Side-chain swaps in a nanobody against a family 2 glycosyltransferase

The binder covers a largely helical surface, together with neighbouring loops and a strand, on a glycosyltransferase family 2 protein from a Verrucomicrobiota bacterium. All structures and binding outcomes here are computational estimates, and none has been measured.

Target sequence: MKVSVIIPVRDGARYIVSAIESVLGQTRPPAEVLVIDDGSRDGTKDIVSQLCACGVRLIRQRPAGAAAARNHGVKLARYDLFAFLDADDLWTSTKLEQQYAELRSDAALDMVFGHVRHFVSPDVEPTVRAKLRCPEESISGPHIGTMLIRREAFERVGSFETEWEIGEFLAWYARAQLLGLREKMLPAVLLERRLHTANQGILKRSERSAYVHILKKILDRRREDQLKLTLL

Starting nanobody: QVQLVESGGGLVQPRGSLRLSCAASGFTDDIDGISWYRQAPGKEREMVSTIYLKFGVKNYSDSVKGRFTISRDNAKNTVYLHMNSLKPEDTAVYYCNAETRYESPWGQGTQVTVSS

Predicted structure:
């Protein structure tokens, strides 16, 4: 089994190299890395092009958002497993190795997640750093940046919906749950999520609110599915 | 800890050249990239160029692209900024900065002055 990694990016010149390097530096490297450039206007194209000699594929598209970029990457991906990384985040070095071991040992397992730890980007100005609130503890909820999924399982769920401004992965995950995809959550930190000025307020408020709404939808759907199965 | 020492600044004529050096010491295996920044009097510090050490990716600001070149000597843990076709607008204190996952230490800076 081989891994295709999909990295959506728009105006990511500042952090994209570190993100790609965290993928290429995995103890179990992926078979391909697709960077989907969603209409960047900064130096992202020129920077990523220098990594094409290392096996990175740069794909450009008209601006359509992160969900559309991920769908484009999935369409072009060639291998058996999909993983996703945002252009401003980092993987821990053993992420793919740990998750591959789980999928290899259990053919019924569809996807594997892990924990998320946040960090304040070291390039943030000291005065701004003092104003940022960085969660101290890792987060164990499902996150697209921790997911390693079988191609066939992803295809059963279908592509990401592009009409969501926030929560497109959680909506996808709700569908995956309704379809009965089998998952495992590893206790290890697999994703280090970068906190910087562009995502400070949105990260803490919007994600929390979206989680609550989508979790309610999941629970409501599971209750109805359980009732259906009981009546059958 | 990572420590950085800049050198090579000075006074130069317009269209002249200088080479700045940034020598890194300490836990240098943790360095993901080394950047040059500059700060002119009364202005904010701005990025000039970055080299990412693992795969040699280089980035330049638009104001220096084509005139400045960043390079690395792996054996000496030293990054160079080769500055050509210097202009009075390039006059600033030049700082190197190392980026690791958890810290971003700065050097003390070196003055570059391009006479007008």
């Amino acid at each position: 089994m081989k891994v295709s990694v999909i990295i959506p990016v728009r105006d990511g010149a500042r952090y994209i190299v570190s993100a790609i390097e965290s993928v290429l530096g995995q103890t179990r490297p992926p078979a391909e890395v697709l960077v989907i450039d969603d209409g960047s206007r900064d130096g992202t194209k020129d920077i990523v092009s220098q990594l094409c000699a290392c096996g990175v594929r740069l794909i450009r598209q008209r601006p359509a958002g992160a969900a559309a970029a991920r769908n484009h990457g999935v369409k072009l991906a060639r291998y058996d497993l999909f993983a996703f990384l945002d252009a401003d985040d980092l993987w821990t070095s053993t992420k793919l190795e740990q998750q591959y071991a789980e999928l290899r040992s259990d053919a019924a397992l569809d996807m594997v997640f892990g924990h998320v730890r946040h960090f304040v980007s070291p390039d943030v100005e000291p005065t701004v750093r003092a104003k940022l609130r960085c969660p101290e503890e890792s987060i164990s909820g499902p996150h697209i940046g921790t997911m390693l999924i079988r191609r066939e399982a992803f295809e059963r769920v279908g592509s990401f919906e592009t009409e969501w401004e926030i929560g497109e992965f959680l909506a996808w995950y709700a569908r995956a749950q309704l379809l009965g995809l089998r998952e495992k959550m590893l206790p290890a930190v697999l994703l280090e999520r970068r906190l910087h000025t562009a995502n400070q307020g949105i990260l803490k408020r919007s994600e929390r609110s979206a989680y609550v709404h989508i979790l309610k939808k999941i629970l409501d759907r599971r209750r109805e599915d359980q009732l259906k199965l009981t009546l059958l | 800890q990572v420590q950085l020492v800049e050198s090579g600044g000075g006074l130069v004529q317009p269209r002249g050249s200088l080479r700045l050096s940034c020598a890194a010491s300490g836990f240098t295996d943790d360095i993901d990239g080394i950047s040059w920044y500059r700060q002119a009097p009364g202005k904010e510090r701005e990025m000039v160029s970055t080299i990412y050490l693992k795969f040699g990716v280089k980035n330049y600001s638009d104001s220096v692209k084509g005139r400045f070149t960043i390079s690395r000597d792996n054996a000496k843990n030293t990054v160079y900024l080769h500055m050509n076709s210097l202009k009075p607008e390039d006059t600033a204190v030049y700082y190197c900065n190392a980026e690791t996952r958890y810290e971003s230490p700065w050097g003390q800076g070196t003055q570059v002055t391009v006479s007008s």

Numbering runs sequentially along each chain, without an antibody scheme. At the start, the binder's CDR2 loop lies against target Val17, Glu21, Leu24, Ile47, Gln50, Leu51 and Cys54, while its framework Lys65 pairs with target Asp46. CDR3 reaches target Leu90, Pro122, Asp123, Glu192 and Arg194. Every swap is in the binder, and each candidate is built from and compared with the reference, the best design so far.

1. Predicted affinity following Phe55Leu/Ser104Ala turns out higher. In CDR2, leucine keeps the phenylalanine's contacts with target Glu21 and Leu51 but no longer reaches Leu24 or Cys54. In CDR3, alanine rests on target Pro122 as serine did. Shedding a hydroxyl may suit that nonpolar ring, although neither swap is isolated. This candidate becomes the reference.

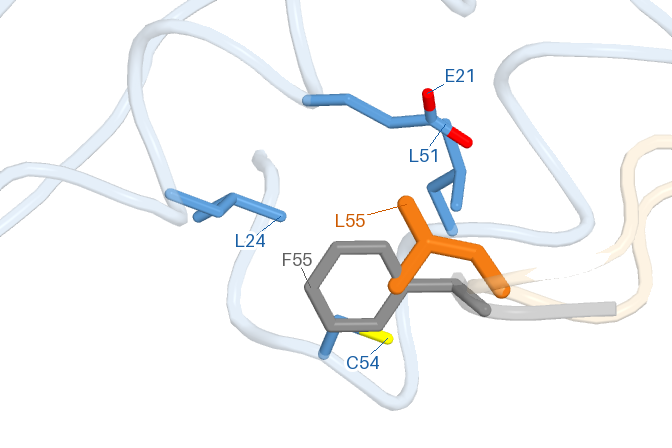
Phe55Leu beside target Glu21, Leu24, Leu51 and Cys54, with the old side chain gray, the new one orange and target residues blue. Throughout, dashed lines are the polar contacts of just the one model drawn; the text counts only contacts that most of the models share.

2. For Tyr52Trp/Lys58Thr/Tyr102Thr, the computed verdict is stabilizing. Tryptophan retains target Val17 and also reaches Ile47, plausibly covering more hydrophobic surface. Thr58 preserves the hydrogen bond to target Gln50, which uses the binder's backbone, and position 102 still only grazes target Pro122. Binder Asp32 no longer sits near the like-charged target Glu21, while Val57 loses target Gln50. All three swaps enter the reference.

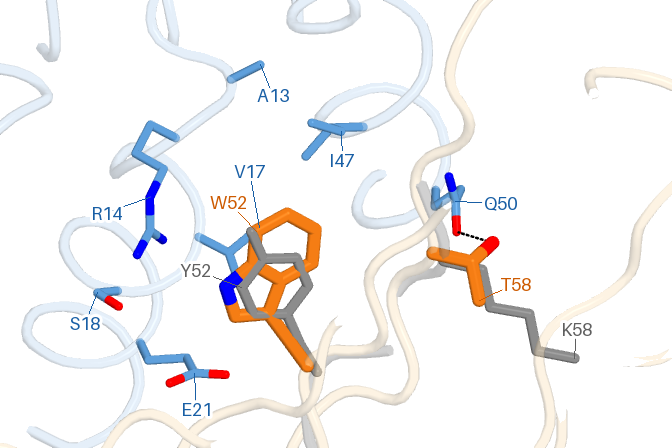
Tyr52Trp and Lys58Thr with target Val17, Ile47 and Gln50.

3. The Trp52Val/Arg101Val/Ala104Lys candidate, set against the reference, is predicted to be a far weaker binder. No reliable complex emerges, so its contacts are unknown. Valine is probably too small to span target Val17 and Ile47 as Trp52 does, and it cannot replace the Arg101 salt bridge to target Glu192. Lysine also brings charge to the position beside target Pro122.

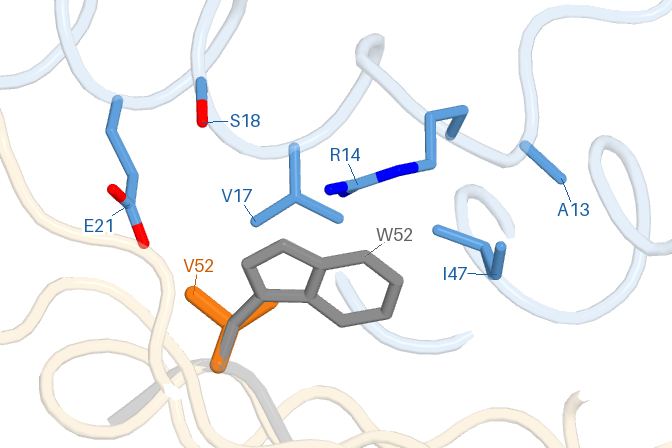
Trp52Val laid onto the reference pose, near target Val17 and Ile47.

4. Owing to Arg101Ser/Glu103Leu, the modelled complex weakens greatly. Serine touches target Phe119 and hydrogen-bonds to Glu192, but the salt bridge is gone. Leu103 brushes target Arg129 instead of Pro122. Binder Tyr37 and Arg45 gain polar contacts, while Trp52 and Val57 both lose target Ile47. The lost charge pair and looser CDR2 packing may outweigh the gains.

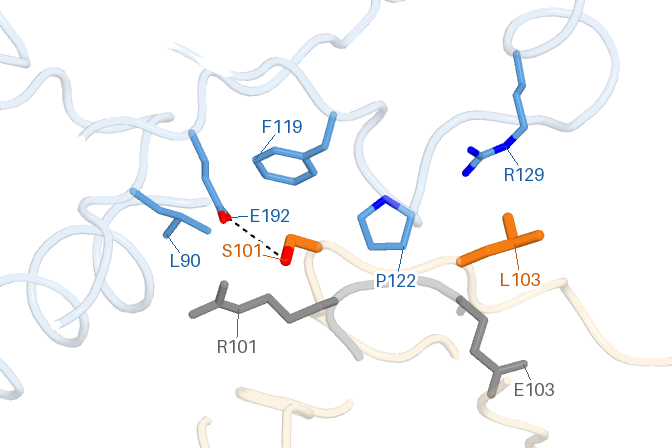
Arg101Ser and Glu103Leu with target Phe119, Pro122, Arg129 and Glu192.

5. The interaction made by Val57Ile/Glu99Asp is expected to keep about the strength of the reference. Isoleucine adds target Gln50 to the valine's contacts with Val17, Ile47 and Leu51, while binder Leu55 trades target Glu21 and Leu51 for Cys54. The shorter Asp99 keeps the salt bridge to target Arg14 and loses Arg194 and Pro122, but also escapes the like-charged Asp123. Gains and losses may cancel, and the reference stands.

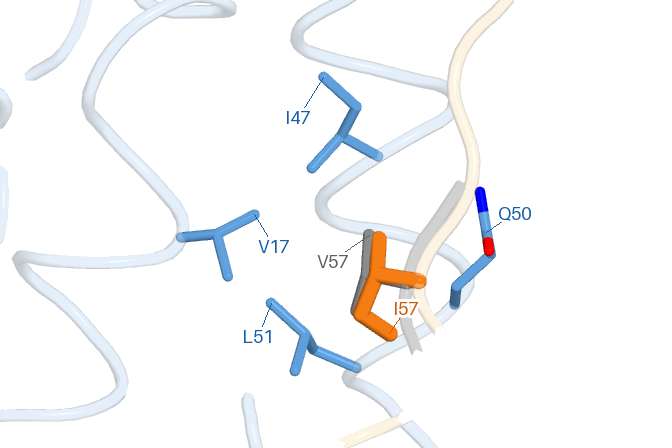
Val57Ile among target Val17, Ile47, Gln50 and Leu51.

6. Taken as a set, Leu55Ile/Asn59Arg/Glu103Asp appears to disfavor binding in the prediction. Ile55 meets the same target Glu21 and Leu51, Arg59 keeps target Ile47 and adds Ala13, and Asp103 remains marginal to target Pro122. These contacts do not explain the decline, and the swaps are dropped.

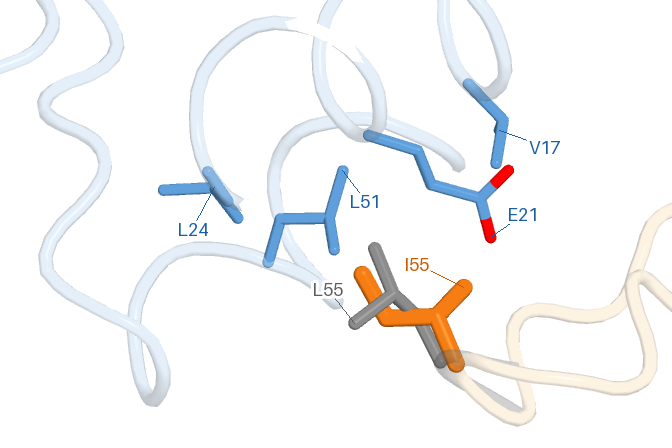
Leu55Ile with target Val17, Glu21, Leu24 and Leu51.

7. Computed affinity following Leu55Gly/Val57Leu turns out far lower, and the binder has no dependable placement. Glycine removes the side chain that lies against target Glu21 and Leu51 and may make CDR2 more flexible. Leucine branches farther from the backbone than valine and may fit poorly among target Val17, Ile47 and Leu51.

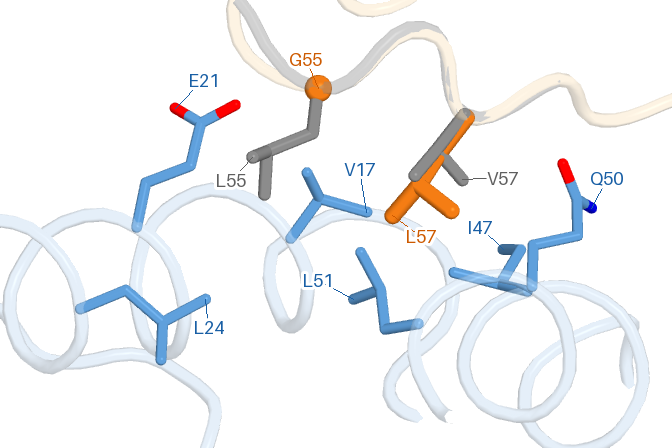
Leu55Gly and Val57Leu laid onto the reference pose, near target Val17, Glu21, Ile47 and Leu51.

8. Gly56Asp/Thr100Asn is predicted to be strongly destabilizing. Both positions stay peripheral: 56 skims target Gln50 before and after, and Asn100 lightly meets target Ser18 and Arg194 as well as Pro122. Binder Glu99 loses target Pro122 and Arg194, but similar losses are tolerated in candidate 5. CDR2 may need the backbone freedom of glycine, although the contacts cannot establish this.

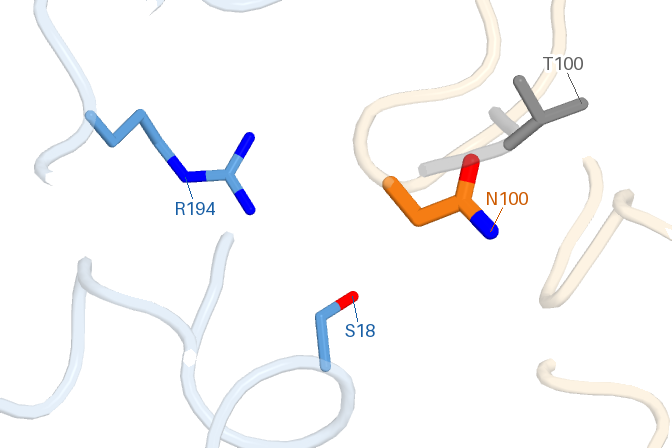
Thr100Asn near target Ser18 and Arg194, with the old binder laid onto the new pose.

9. Against the reference, Trp52Arg/Thr58His/Thr100Phe is a much weaker binder by computation, with no trustworthy binding arrangement. Arginine puts a charge where tryptophan covers the hydrophobic target Val17 and Ile47, a plausible mismatch. The other swaps add rings at position 58, whose backbone bonds to target Gln50, and at 100, on the fringe of target Pro122. Their share is unknown.

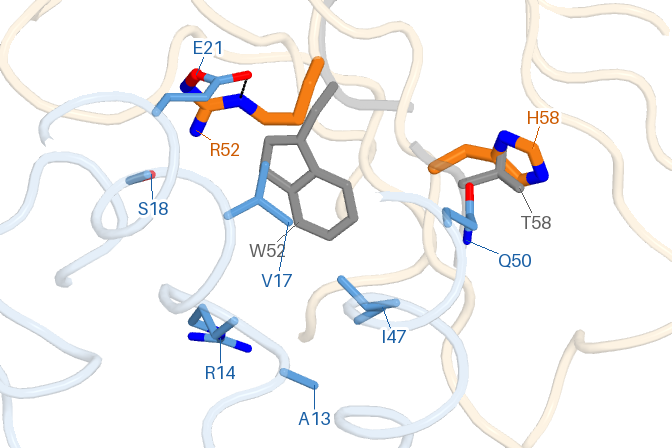
Trp52Arg and Thr58His with target Val17, Ile47 and Gln50.

10. With Leu55Thr/Thr100Ser, the predicted complex weakens sharply. Thr55 keeps target Glu21 and Leu51 and adds hydrogen bonding to Glu21, while Ser100 remains at the edge of target Pro122. Binder Arg101 gains a hydrogen bond to the backbone of target Trp91. However, Trp52 and Val57 lose target Ile47, and Lys65 loses its salt bridge to target Asp46. The new polar bonds apparently fail to compensate.

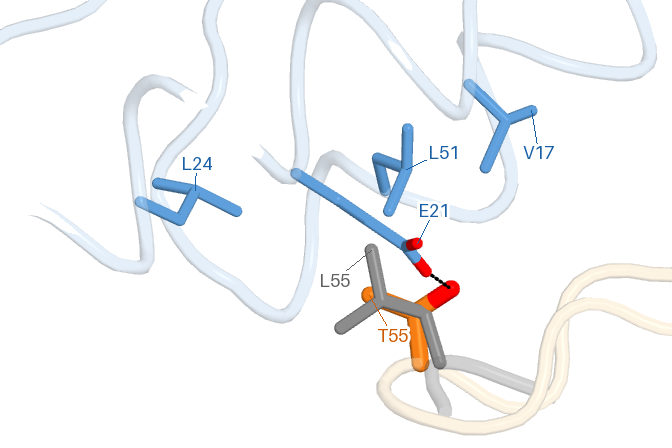
Leu55Thr beside target Glu21 and Leu51.

11. The modelled interaction of Leu55Trp/Gly56Tyr loses much strength against the reference. Tryptophan extends beyond target Glu21 and Leu51 to Leu24 and Cys54, the same footprint as the starting phenylalanine. Tyr56 makes only glancing contact with target Gln50, and binder Glu99 loses its bridge to target Arg194. Wider coverage does not rescue this candidate, which, like candidate 8, replaces Gly56.

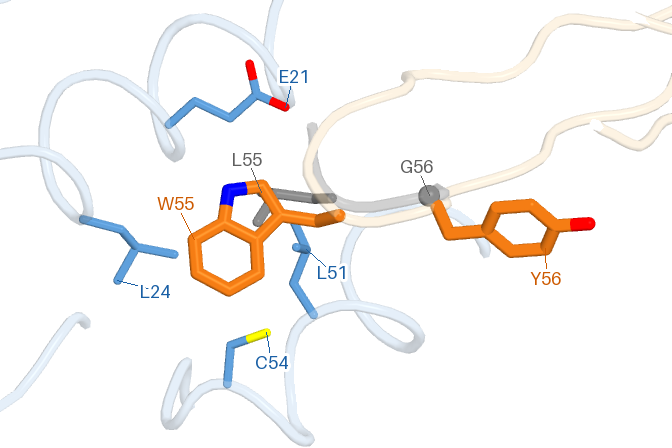
Leu55Trp and Gly56Tyr with target Glu21, Leu24, Leu51 and Cys54.

12. Taken together, Leu55Gln/Gly56Phe/Asn59Asp appears to disfavor predicted binding heavily, and no credible docked structure results. Glutamine brings a polar amide to the position beside target Leu51, and Gly56 again gives way to a larger residue. Aspartate places a charge where asparagine lies against target Ile47. Any of these could contribute.

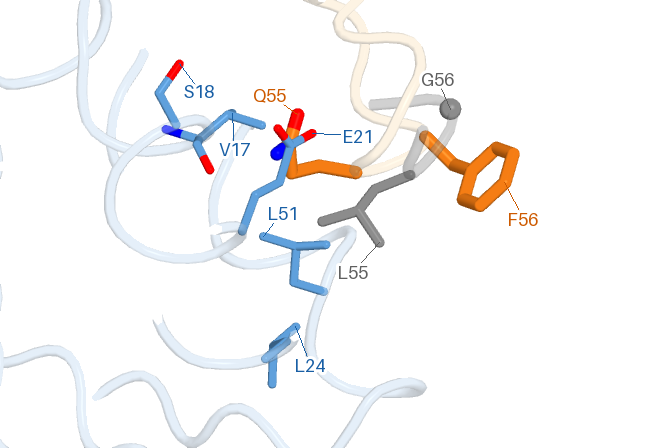
Leu55Gln and Gly56Phe laid onto the reference pose, near target Val17, Glu21 and Leu51.

13. Expected affinity following Lys54Gln/Leu55Arg/Glu99Tyr is essentially unchanged. Position 54 stays at the margin of target Glu21. Arg55 gives up target Leu51 but reaches Leu24 and Cys54 and forms a salt bridge with Glu21, so this position can accept a complementary charge. Tyr99 replaces the bridges to target Arg14 and Arg194 with a hydrogen bond to Arg194, and rests against Pro122 and Asp123 without repulsion. The reference is retained.

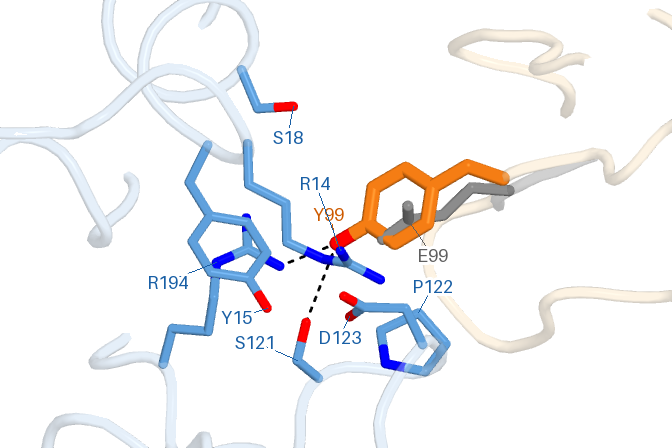
Glu99Tyr with target Arg14, Pro122, Asp123 and Arg194.

14. For Lys54His/Leu55Trp/Ala104Lys, the computed verdict is severely destabilizing, and the binder's position is unresolved. The swaps alter a faint contact with target Glu21, enlarge the side chain at target Leu51 and put a long charged residue beside target Pro122. Trp55 and Lys104 each occur in an earlier poorly rated candidate, but neither is tested alone.

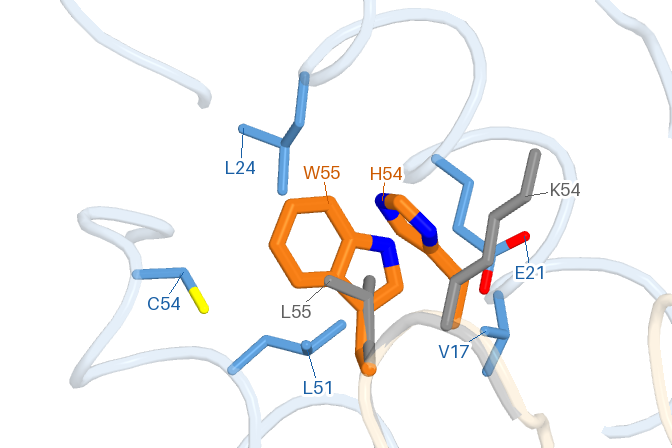
Lys54His and Leu55Trp laid onto the reference pose, near target Glu21, Leu24 and Leu51.

15. The Thr100Pro/Glu103Leu/Ala104Ser candidate is predicted to bind far more weakly than the reference. The binder shifts, and all three positions, previously on or near target Pro122, lack persistent contact. Binder Glu99 loses target Pro122 and Arg194, while Asp32 gains a hydrogen bond to target Ser18. Proline restricts the backbone and may reshape CDR3.

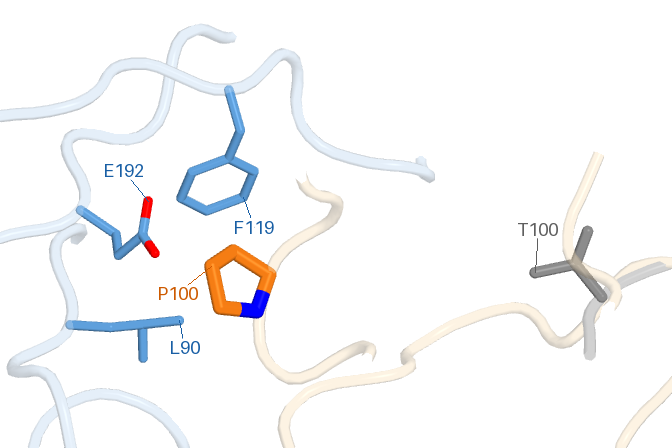
Thr100Pro with target Leu90, Phe119 and Glu192, the old binder laid onto the new pose.

16. Owing to Thr28Ile/Gly33Asp/Glu99Arg, the modelled complex strengthens. Neither CDR1 position has a lasting target contact before or after. Arg99 gives up the glutamate's bridges to target Arg14 and Arg194 and its contact with Pro122, but turns repulsion from Asp123 into a salt bridge. It also lies along target Arg14 and hydrogen-bonds to its backbone, despite their like charges. Binder Ala104 gains target Asp123. Arg99 is the likeliest contributor, though indirect CDR1 effects remain possible. All three swaps are carried forward.

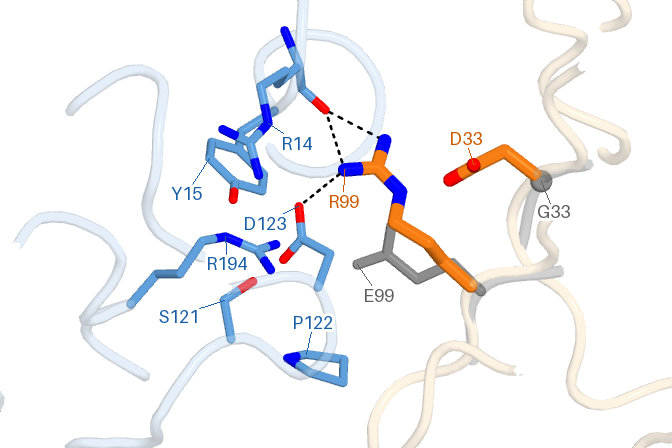
Glu99Arg and Gly33Asp with target Arg14, Pro122, Asp123 and Arg194.

17. The interaction made by Lys54Tyr/Val57Phe/Thr58Leu is predicted to lose much of the new reference's strength, and no convincing complex forms. Phenylalanine may crowd the space that valine fills among target Val17, Ile47 and Leu51. The changes at 54, near target Glu21, and at 58, whose backbone bonds to target Gln50, could also contribute.

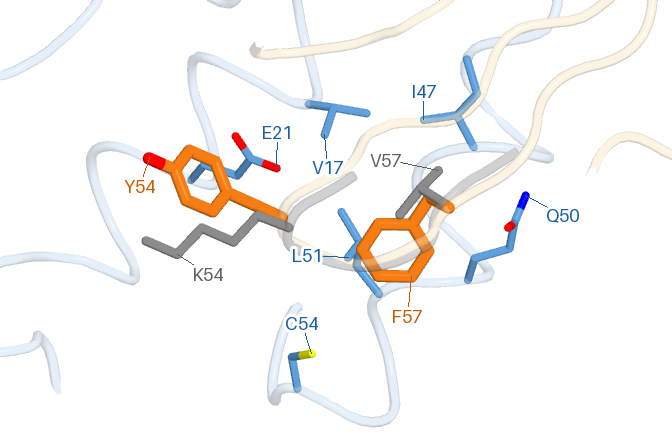
Val57Phe and Lys54Tyr laid onto the reference pose, near target Val17, Glu21, Ile47 and Leu51.

Candidate 16 is the best design overall, accumulating the swaps of candidates 1, 2 and 16. Its interface is modelled with confidence, and its predicted binding is far better than that of the start.

Final nanobody: QVQLVESGGGLVQPRGSLRLSCAASGFIDDIDDISWYRQAPGKEREMVSTIWLKLGVTNYSDSVKGRFTISRDNAKNTVYLHMNSLKPEDTAVYYCNARTRTEAPWGQGTQVTVSS

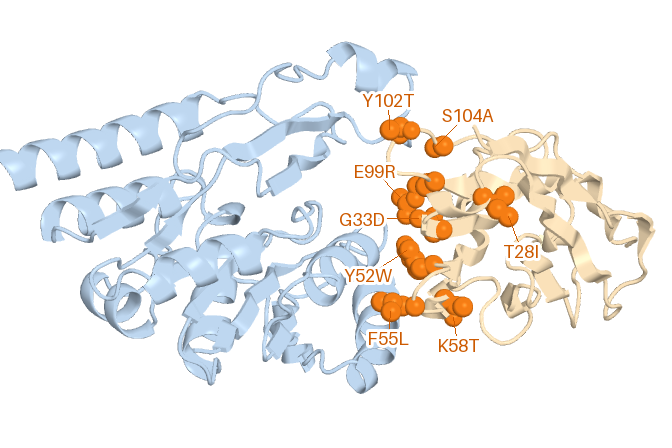
The final complex, with the target pale blue, the binder pale orange and side chains that differ from the start as orange spheres.

Since swaps always come in groups, the preferences at individual positions are inferences. Over target Val17, Ile47 and Leu51, the predictions favor a hydrophobic CDR2: a large aromatic Trp52, a medium-sized Leu55 and a compact, branched Val57. Arg55 and Ile57 are tolerated in the combinations tried. Gly56 and Asn59 are best retained, along with the backbone hydrogen bond from position 58 to target Gln50.

Around this patch, the predictions favor positive side chains facing the target's acids, with Lys65 at Asp46, Arg99 at Asp123 and Arg101 at Glu192, and a small Ala104 against Pro122. They argue against small or charged residues at binder position 52, glycine or tryptophan at 55, bulk at 56 or 57, lysine at 104, and replacing Thr100 or Arg101. Added hydrogen bonds are not favored when they come at the cost of packing against target Ile47.